Q: The target is a methyltransferase type 11 domain-containing protein from Actinomycetota.
Target sequence: MKLEIGAGEKPHPGYDLHVDMLALPGIAVRCAADALPFATGSLAALRANHVLEHQSYELVQETLREWARVLRPGAPVDIGVPDAKFVAAQWVRGEVDTAEANHWILGGHSERAAHRGTDARGVPLWIWNAHHTLFDAESLRAAVEACFVVEELFTYDIRNLRLHGRKP
Starting binder, a 63-residue minibinder: MRPYNPEDLTAEELRERILELLPVFNPEILRVSIDEDGDVVVASDDGRTPARAIVDFAQIERR

This is the structural model for those sequences.
Amino acid sequence: MKLEIGAGEKPHPGYDLHVDMLALPGIAVRCAADALPFATGSLAALRANHVLEHQSYELVQETLREWARVLRPGAPVDIGVPDAKFVAAQWVRGEVDTAEANHWILGGHSERAAHRGTDARGVPLWIWNAHHTLFDAESLRAAVEACFVVEELFTYDIRNLRLHGRKP
Amino acid sequence: MRPYNPEDLTAEELRERILELLPVFNPEILRVSIDEDGDVVVASDDGRTPARAIVDFAQIERR
Repeated sequence: MKLEIGAGEKPHPGYDLHVDMLALPGIAVRCAADALPFATGSLAALRANHVLEHQSYELVQETLREWARVLRPGAPVDIGVPDAKFVAAQWVRGEVDTAEANHWILGGHSERAAHRGTDARGVPLWIWNAHHTLFDAESLRAAVEACFVVEELFTYDIRNLRLHGRKP
Repeated sequence: MRPYNPEDLTAEELRERILELLPVFNPEILRVSIDEDGDVVVASDDGRTPARAIVDFAQIERR
């Protein structure tokens, strides 16, 4: 089975098992991205698009080790994050305003219906939707290389980074 | 109180069904329970930080 973490409202059709913190259509399992209930080596692939930047910058390595744990040797990993350094440079040059810089760098803190209320522990859901880690290409590569073989890293859709790797 | 599950499955029956439908759990450490809200809770304890999750059978059976 192929795992998608943080599948959200648009589960990727190339993956078999979709997980998120939110109860949404197509989400078979609700769990934290850094604490997966799956057996070691049980999954054939992992995709995490706009997930890793929501982890504490102190817990990025622990999160990546958990993702590596659930994967079979040789399994592909596909990671997408905002390029926060690129957005910061645009902000400095006046190409984006502060409101847009907030969205890309700090994430959506929306008080919309989906982000209102609390989790089971009473923590406001908008806290989980905030970004807690900034990435650029260099820092994303360095973080992922501790756990995976990085095969590809490129800019996607102007302001995003995409990394393709595999579990060694 | 109202019945938790319209299919009237026990936690042990749900565990066996989860292991059959999602062959990604370790059957030796997987625990299944039904919480006060009627949610099917799974937990795996491999001697590290326990991982807890909620399984939505309706989303699994659509595959």
Every structure and every change in binding discussed here is computed by a model, not measured in a lab. Take phenylalanine 25 to glutamine with glutamate 28 to arginine, both in a binder loop. Is this mutant predicted to bind the target more strongly?

A: No, it is predicted to bind far more weakly, so the starting design remains the parent sequence. There, the binder's Phe25 packs against target Pro37 and Phe38, while Glu28 has no steady partner. The mutant has no reliably predicted placement, so its new contacts can't be read. Exchanging a nonpolar ring for a polar amide beside Pro37 and Phe38 may contribute, but the two mutations aren't separated.

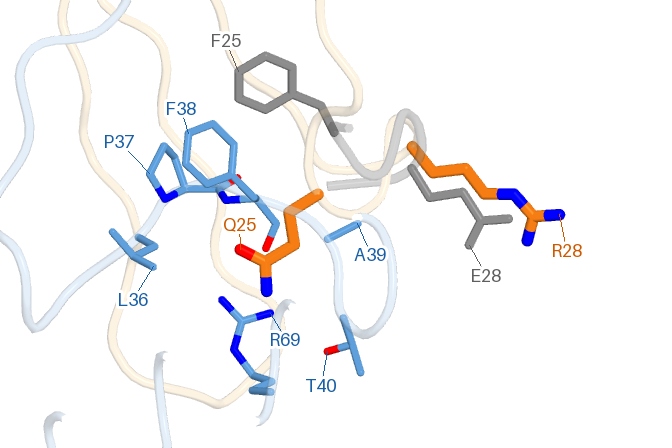
Phenylalanine 25 to glutamine and glutamate 28 to arginine, the mutant laid onto the earlier pose, near target Pro37, Phe38 and Arg69 (old side chains gray, new ones orange, target blue). In every panel, a dashed line is a polar contact in that particular model; the text follows the consensus of the predictions, so the two can differ.

Q: Next, threonine 49 to arginine, in a loop, and glutamine 59 to valine, in the second helix. Rate the pair as positive, negative or null for affinity.

A: Positive, most likely: predicted binding improves, and this mutant becomes the parent sequence. Thr49 had no steady contact, whereas Arg49 forms salt bridges with target Asp34 and Glu62 and a hydrogen bond to the Asp34 backbone. Gln59 packed on Pro25, Gly26 and Ile27 and bonded to the Gly26 backbone; Val59 gives up that bond and packs on Gly26, Ile27 and Ala28. The likeliest reason is arginine's positive charge facing two acids, though valine's share is unknown.

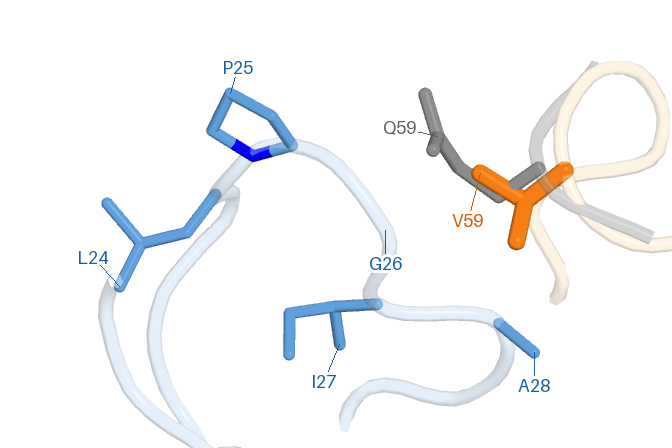
Glutamine 59 to valine, beside target Gly26, Ile27 and Ala28.

Q: Before I put phenylalanine 25 to glutamine with valine 59 to alanine on the order sheet, tell me: does it hurt binding to the target?

A: Yes, predicted binding suffers badly, and the parent sequence stays. Gln25 still packs on target Phe38 and gains a backbone-to-backbone bond with Pro37, but loses its packing there. Ala59 keeps Gly26 and Ala28 but loses Ile27. Nearby, the binder's Leu22 and Val24 both let go of Met1, while Pro23 picks it up. Less nonpolar surface at both positions is a plausible cause; which matters more can't be told.

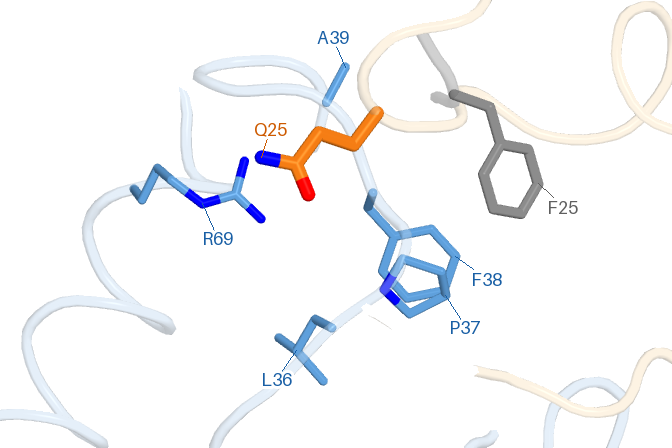
Phenylalanine 25 to glutamine, the old binder laid onto the new pose, near target Pro37 and Phe38.

Q: Would arginine 48 to lysine, in a loop, plus arginine 52 to lysine, in the third strand, make the binder better?

A: Probably not; predicted binding looks unchanged, and the parent sequence is kept. Arg48 sits close to target Arg69, a like charge, and Lys48 has no steady contact. At position 52, either side chain only grazes Arg30 and Cys31. Both mutations preserve the positive charge and neither position held much, which probably explains the flat result.

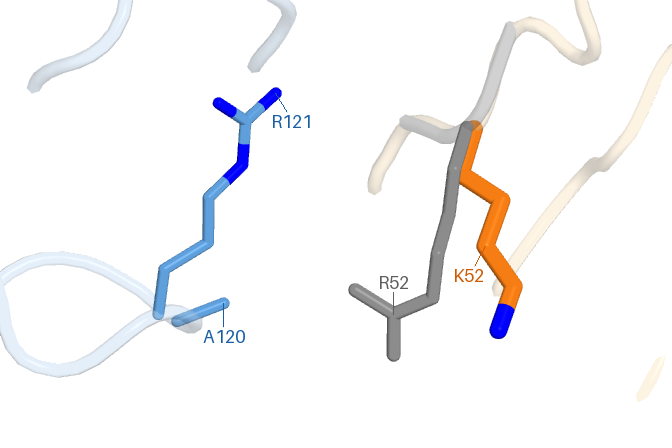
Arginine 52 to lysine, with target Ala120 and Arg121.

Q: What would you expect if valine 42 to isoleucine and alanine 51 to leucine, on neighboring strands, were applied to the binder and tested against the target?

A: Expect weaker binding, likely; the parent sequence stands. Ile42 now packs on target Pro37, which Val42 only grazed, and Leu51 keeps Ala51's contacts with Ala35, Leu36 and Pro37. Yet the binder's Ser44 loses both its packing on Pro37 and its hydrogen bond to that residue's backbone, and Arg49 stops packing on Asp34. The added bulk may disturb these neighbors, though the model doesn't say which mutation is responsible.

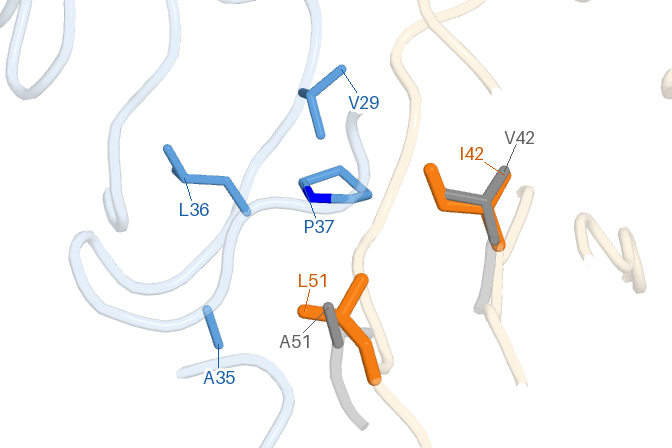
Alanine 51 to leucine and valine 42 to isoleucine, near target Ala35, Leu36 and Pro37.

Q: Now two loop positions: proline 23 to isoleucine and aspartate 56 to serine. Is this mutant predicted to bind more strongly?

A: No, it is predicted to bind far more weakly, and the parent sequence carries on. Pro23 has only a light touch on target Met1, while Asp56 shares a backbone-to-backbone hydrogen bond with Ala28. No trustworthy pose emerges for the mutant, so the fate of that bond is unknown and the contacts don't explain the drop.

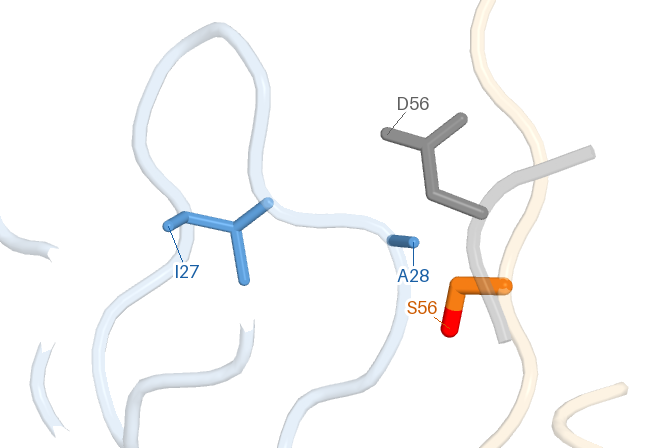
Aspartate 56 to serine, the mutant laid onto the earlier pose, near target Ile27 and Ala28.

Q: Rate alanine 51 to glycine, in the third strand, with isoleucine 60 to glutamate, in the second helix: positive, negative or null for affinity?

A: Negative, most likely, and by a large predicted margin; the parent sequence is unchanged. Gly51 merely grazes target Ala35, Leu36 and Pro37, where Ala51 packed. Glu60 loses Ile60's light touch on Ala28. A new salt bridge between the binder's Asp56 and target Arg30 doesn't compensate. Glycine has no side chain to fill the space, and a charge suits Ala28 poorly; either could be the cause.

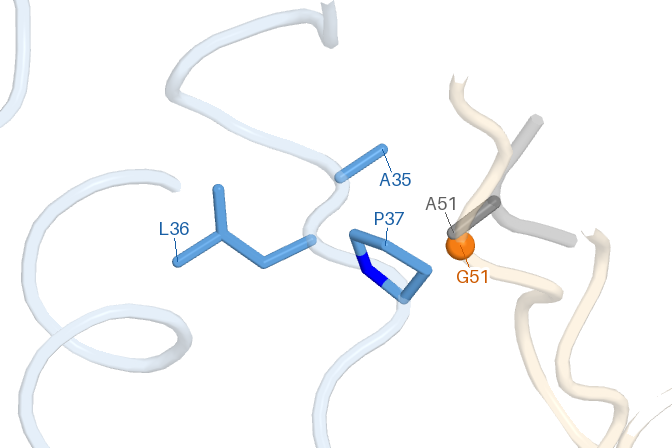
Alanine 51 to glycine, beside target Ala35, Leu36 and Pro37.

Q: Before leucine 22 to phenylalanine and phenylalanine 25 to tyrosine, both in the same loop, go on the order sheet: do they hurt binding?

A: Yes, predicted binding suffers heavily, so the parent sequence remains. The direct contacts hardly show why: Phe22 still packs on target Met1 and Leu17, and Tyr25 on Pro37 and Phe38. Elsewhere, the binder's Ser44 and Arg63 lose hydrogen bonds to the backbones of Pro37 and Asp16. Those losses alone seem a thin explanation for so large a drop.

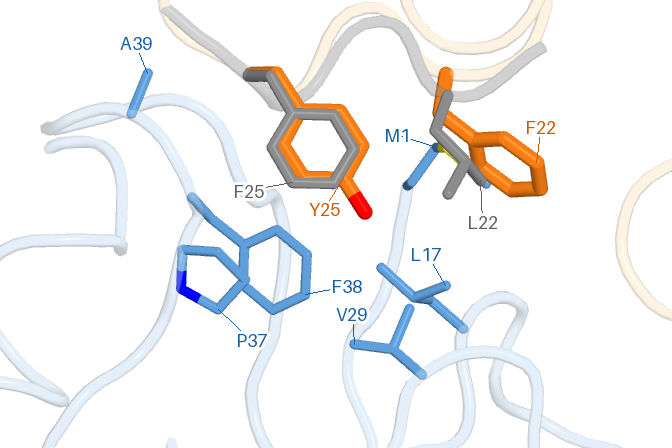
Phenylalanine 25 to tyrosine and leucine 22 to phenylalanine, near target Met1, Leu17, Pro37 and Phe38.

Q: Would arginine 49 to tyrosine, in a loop, and isoleucine 54 to alanine, in the third strand, make the binder better?

A: Probably not; predicted binding looks far worse, and the parent sequence holds. Tyr49 has no steady contact, so the salt bridges to target Asp34 and Glu62 disappear. Ala54 keeps both its packing on Arg30 and its backbone bond there. Ser44 also loses its contacts with Pro37. Losing the positive charge opposite two acids is the likelier reason, though alanine 54 may contribute.

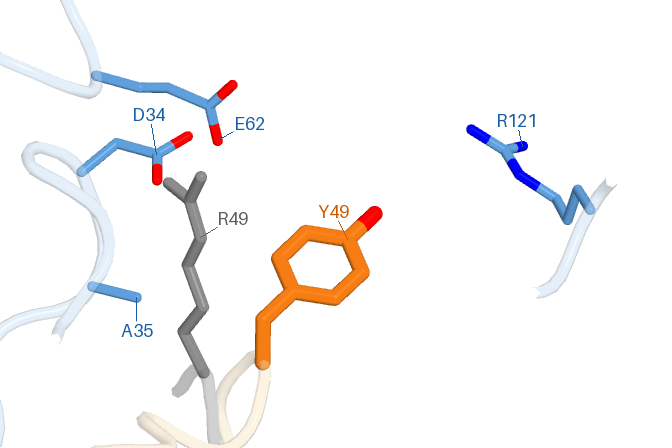
Arginine 49 to tyrosine, near target Asp34, Ala35 and Glu62.

Q: What would you expect from arginine 48 to proline, in a loop, with valine 59 to asparagine, in the second helix, if tested against the target?

A: Expect roughly unchanged binding, on the predictions; the parent sequence stays. Pro48 only grazes target Glu66 and Arg69. Asn59 gives up Ala28 but still packs on Gly26 and Ile27, and hydrogen-bonds to their backbones. The binder's Asp46 also gains bonds to Thr40. New polar contacts may offset the lost nonpolar one.

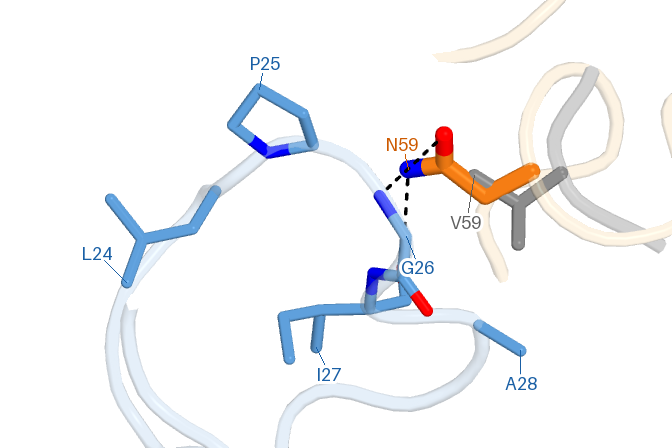
Valine 59 to asparagine, beside target Gly26, Ile27 and Ala28.

Q: Consider valine 24 to isoleucine with phenylalanine 25 to valine, side by side in a loop. Is the mutant predicted to bind more strongly?

A: No, it is predicted to bind far more weakly, and the parent sequence is retained. Ile24 keeps everything Val24 had: packing on target Met1, Phe38 and Leu43, and backbone bonds to Ala39 and Ser42. It even adds packing on Ser42. Val25, however, just brushes Pro37, Phe38 and Ala39. The smaller side chain at 25 probably leaves that patch poorly covered, though isoleucine 24 isn't cleared.

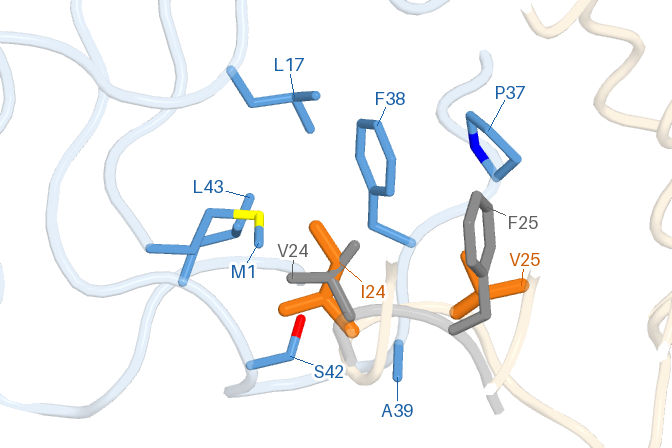
Valine 24 to isoleucine and phenylalanine 25 to valine, near target Met1, Pro37, Phe38 and Leu43.

Q: Rate arginine 48 to glycine, in a loop, with arginine 52 to tyrosine, in the third strand: positive, negative or null?

A: Null, most likely; predicted binding is about the same and the parent sequence persists. Gly48 has no steady contact, and Tyr52 grazes target Arg30 and Cys31 just as Arg52 did. Around them, Ser44 loses its bond to the Pro37 backbone while Asp46 gains one to that of Thr40. The mutated side chains contributed little, so little changes.

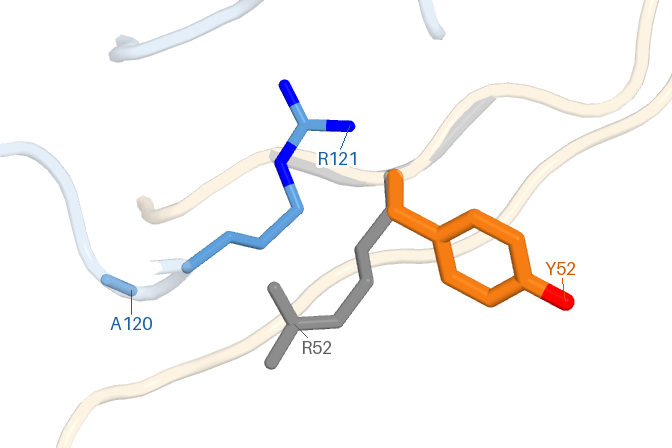
Arginine 52 to tyrosine, with target Ala120 and Arg121.

Q: Before I order serine 44 to alanine, in the second strand, and aspartate 46 to glycine, in the loop after it, tell me: do they hurt binding?

A: No, they're predicted to help, and this mutant becomes the new parent sequence. Ala44 loses serine's hydrogen bond to the target's Pro37 backbone but still packs on Pro37, and the binder's Val42 now joins it there. Gly46 only grazes Thr40 and Arg69. Arg48 moves away from Arg69 to pack on Glu62. A nonpolar alanine may simply suit Pro37 better, but glycine 46 could share the credit.

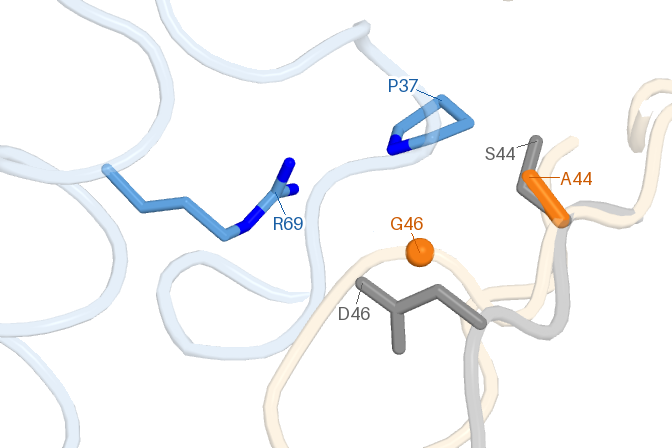
Serine 44 to alanine and aspartate 46 to glycine, near target Pro37 and Arg69.

Q: Would glutamate 28 to isoleucine, in a loop, and aspartate 39 to glutamate, in the second strand, make the binder better?

A: Probably not; predicted binding looks far worse, and the parent sequence stays. Neither original residue has a steady target contact, and the mutant yields no dependable pose. The contacts therefore offer no explanation.

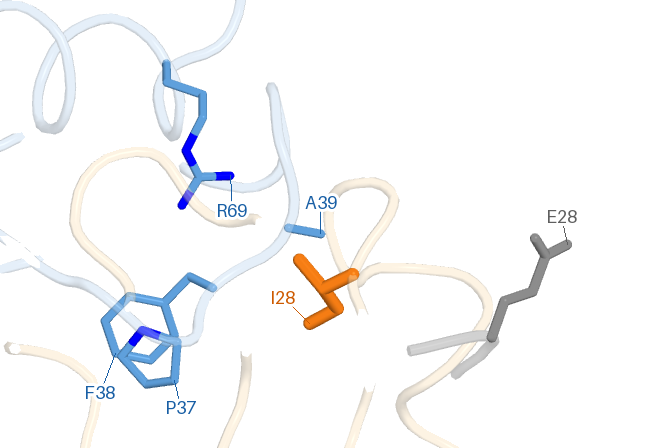
Glutamate 28 to isoleucine, the mutant laid onto the earlier pose, near target Pro37, Phe38 and Arg69.

Q: What would you expect if arginine 2 to lysine, near the start of the chain, and isoleucine 60 to leucine, in the second helix, were tested?

A: Expect weaker binding, likely; the parent sequence is kept. Position 2 touches nothing steadily either way, and Leu60 packs on target Ala28 as Ile60 did. Arg49 even gains a salt bridge with Glu62, while losing its packing on Ala35. The contacts don't account for the decline.

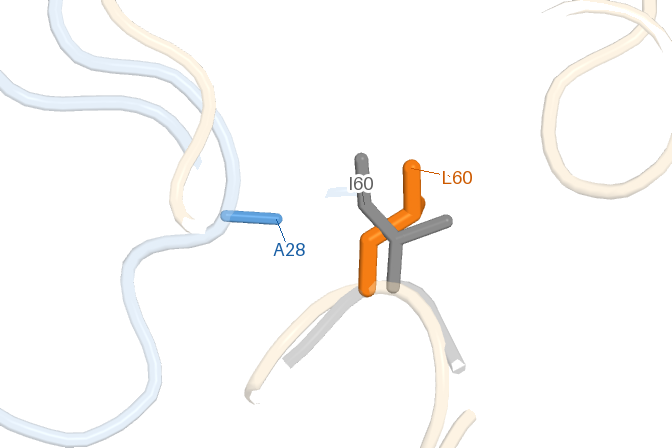
Isoleucine 60 to leucine, beside target Ala28.

Q: Alanine 11 to leucine, in the first helix, with phenylalanine 25 to methionine, in the loop: is this mutant predicted to bind more strongly?

A: No, it is predicted to bind far more weakly, leaving the parent sequence in place. Position 11 has no steady target contact before or after. Met25 still packs on target Pro37 and Phe38, but Val42 loses Pro37. Losing the aromatic ring may matter, though leucine 11 could also be at fault.

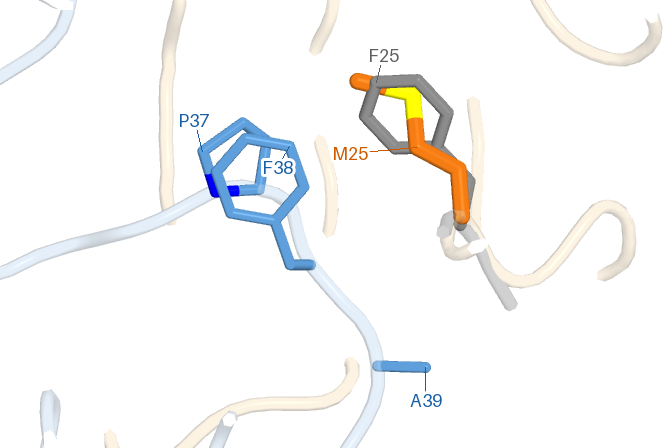
Phenylalanine 25 to methionine, near target Pro37, Phe38 and Ala39.

Q: And phenylalanine 25 to methionine with isoleucine 60 to leucine? Positive, negative or null for affinity?

A: Negative, most likely; predicted binding is worse and the parent sequence stays. Both new side chains keep their predecessors' contacts, Met25 with target Pro37 and Phe38, Leu60 with Ala28. Elsewhere, Val42 drops Pro37 and Arg48 drops Glu62. The lost aromatic ring is again a possible reason, not an isolated one.

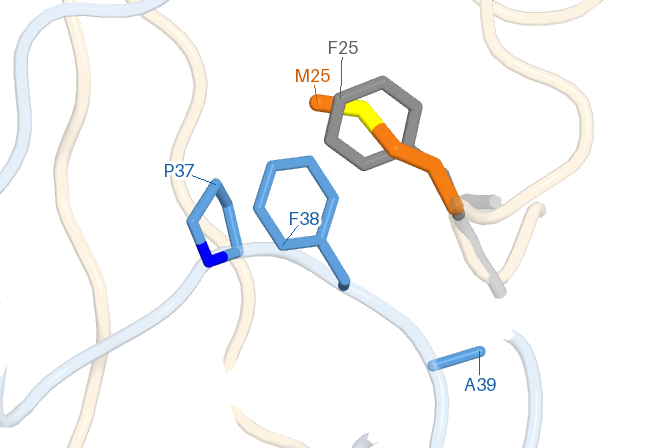
Phenylalanine 25 to methionine, near target Pro37, Phe38 and Ala39.

Q: Which design is best overall, and what does this target want from a binder?

A: The best by prediction carries threonine 49 to arginine, glutamine 59 to valine, serine 44 to alanine and aspartate 46 to glycine.
Final sequence: MRPYNPEDLTAEELRERILELLPVFNPEILRVSIDEDGDVVVAADGGRRPARAIVDFAVIERR

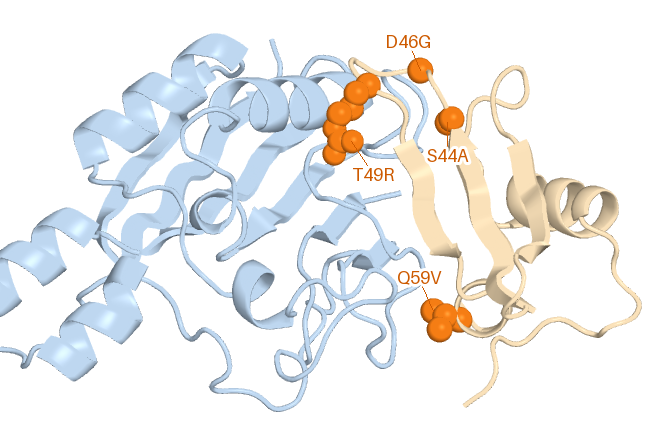
The whole final complex, target pale blue and binder pale orange, with side chains that differ from the start as orange spheres.

The predictions favor a nonpolar binder surface over target Met1 and the stretch from Ala35 to Phe38, flanked by positive charge. Phenylalanine fits best at 25: glutamine, tyrosine, valine and methionine all come out worse, though always alongside another mutation. Position 51 favors a small alanine, since glycine and leucine both fare worse in pairs. Alanine at 44 suits Pro37, with glycine 46 as its untested partner in that gain.

At 49, arginine is favored opposite Asp34 and Glu62; the tyrosine mutant loses that pairing. Valine works at 59 near Gly26 and Ala28, and asparagine looks tolerable. Isoleucine is the safer choice at 60, as mutants with glutamate or leucine there do worse. Positions 48 and 52 appear forgiving, although 48 was varied only before Arg48 met Glu62.

What to avoid, on these predictions, is polar or undersized side chains at 25, and extra bulk or none at 51. Caution also extends to 23, 28, 39 and 56, where paired mutations cost the model its confident pose for reasons the contacts don't reveal.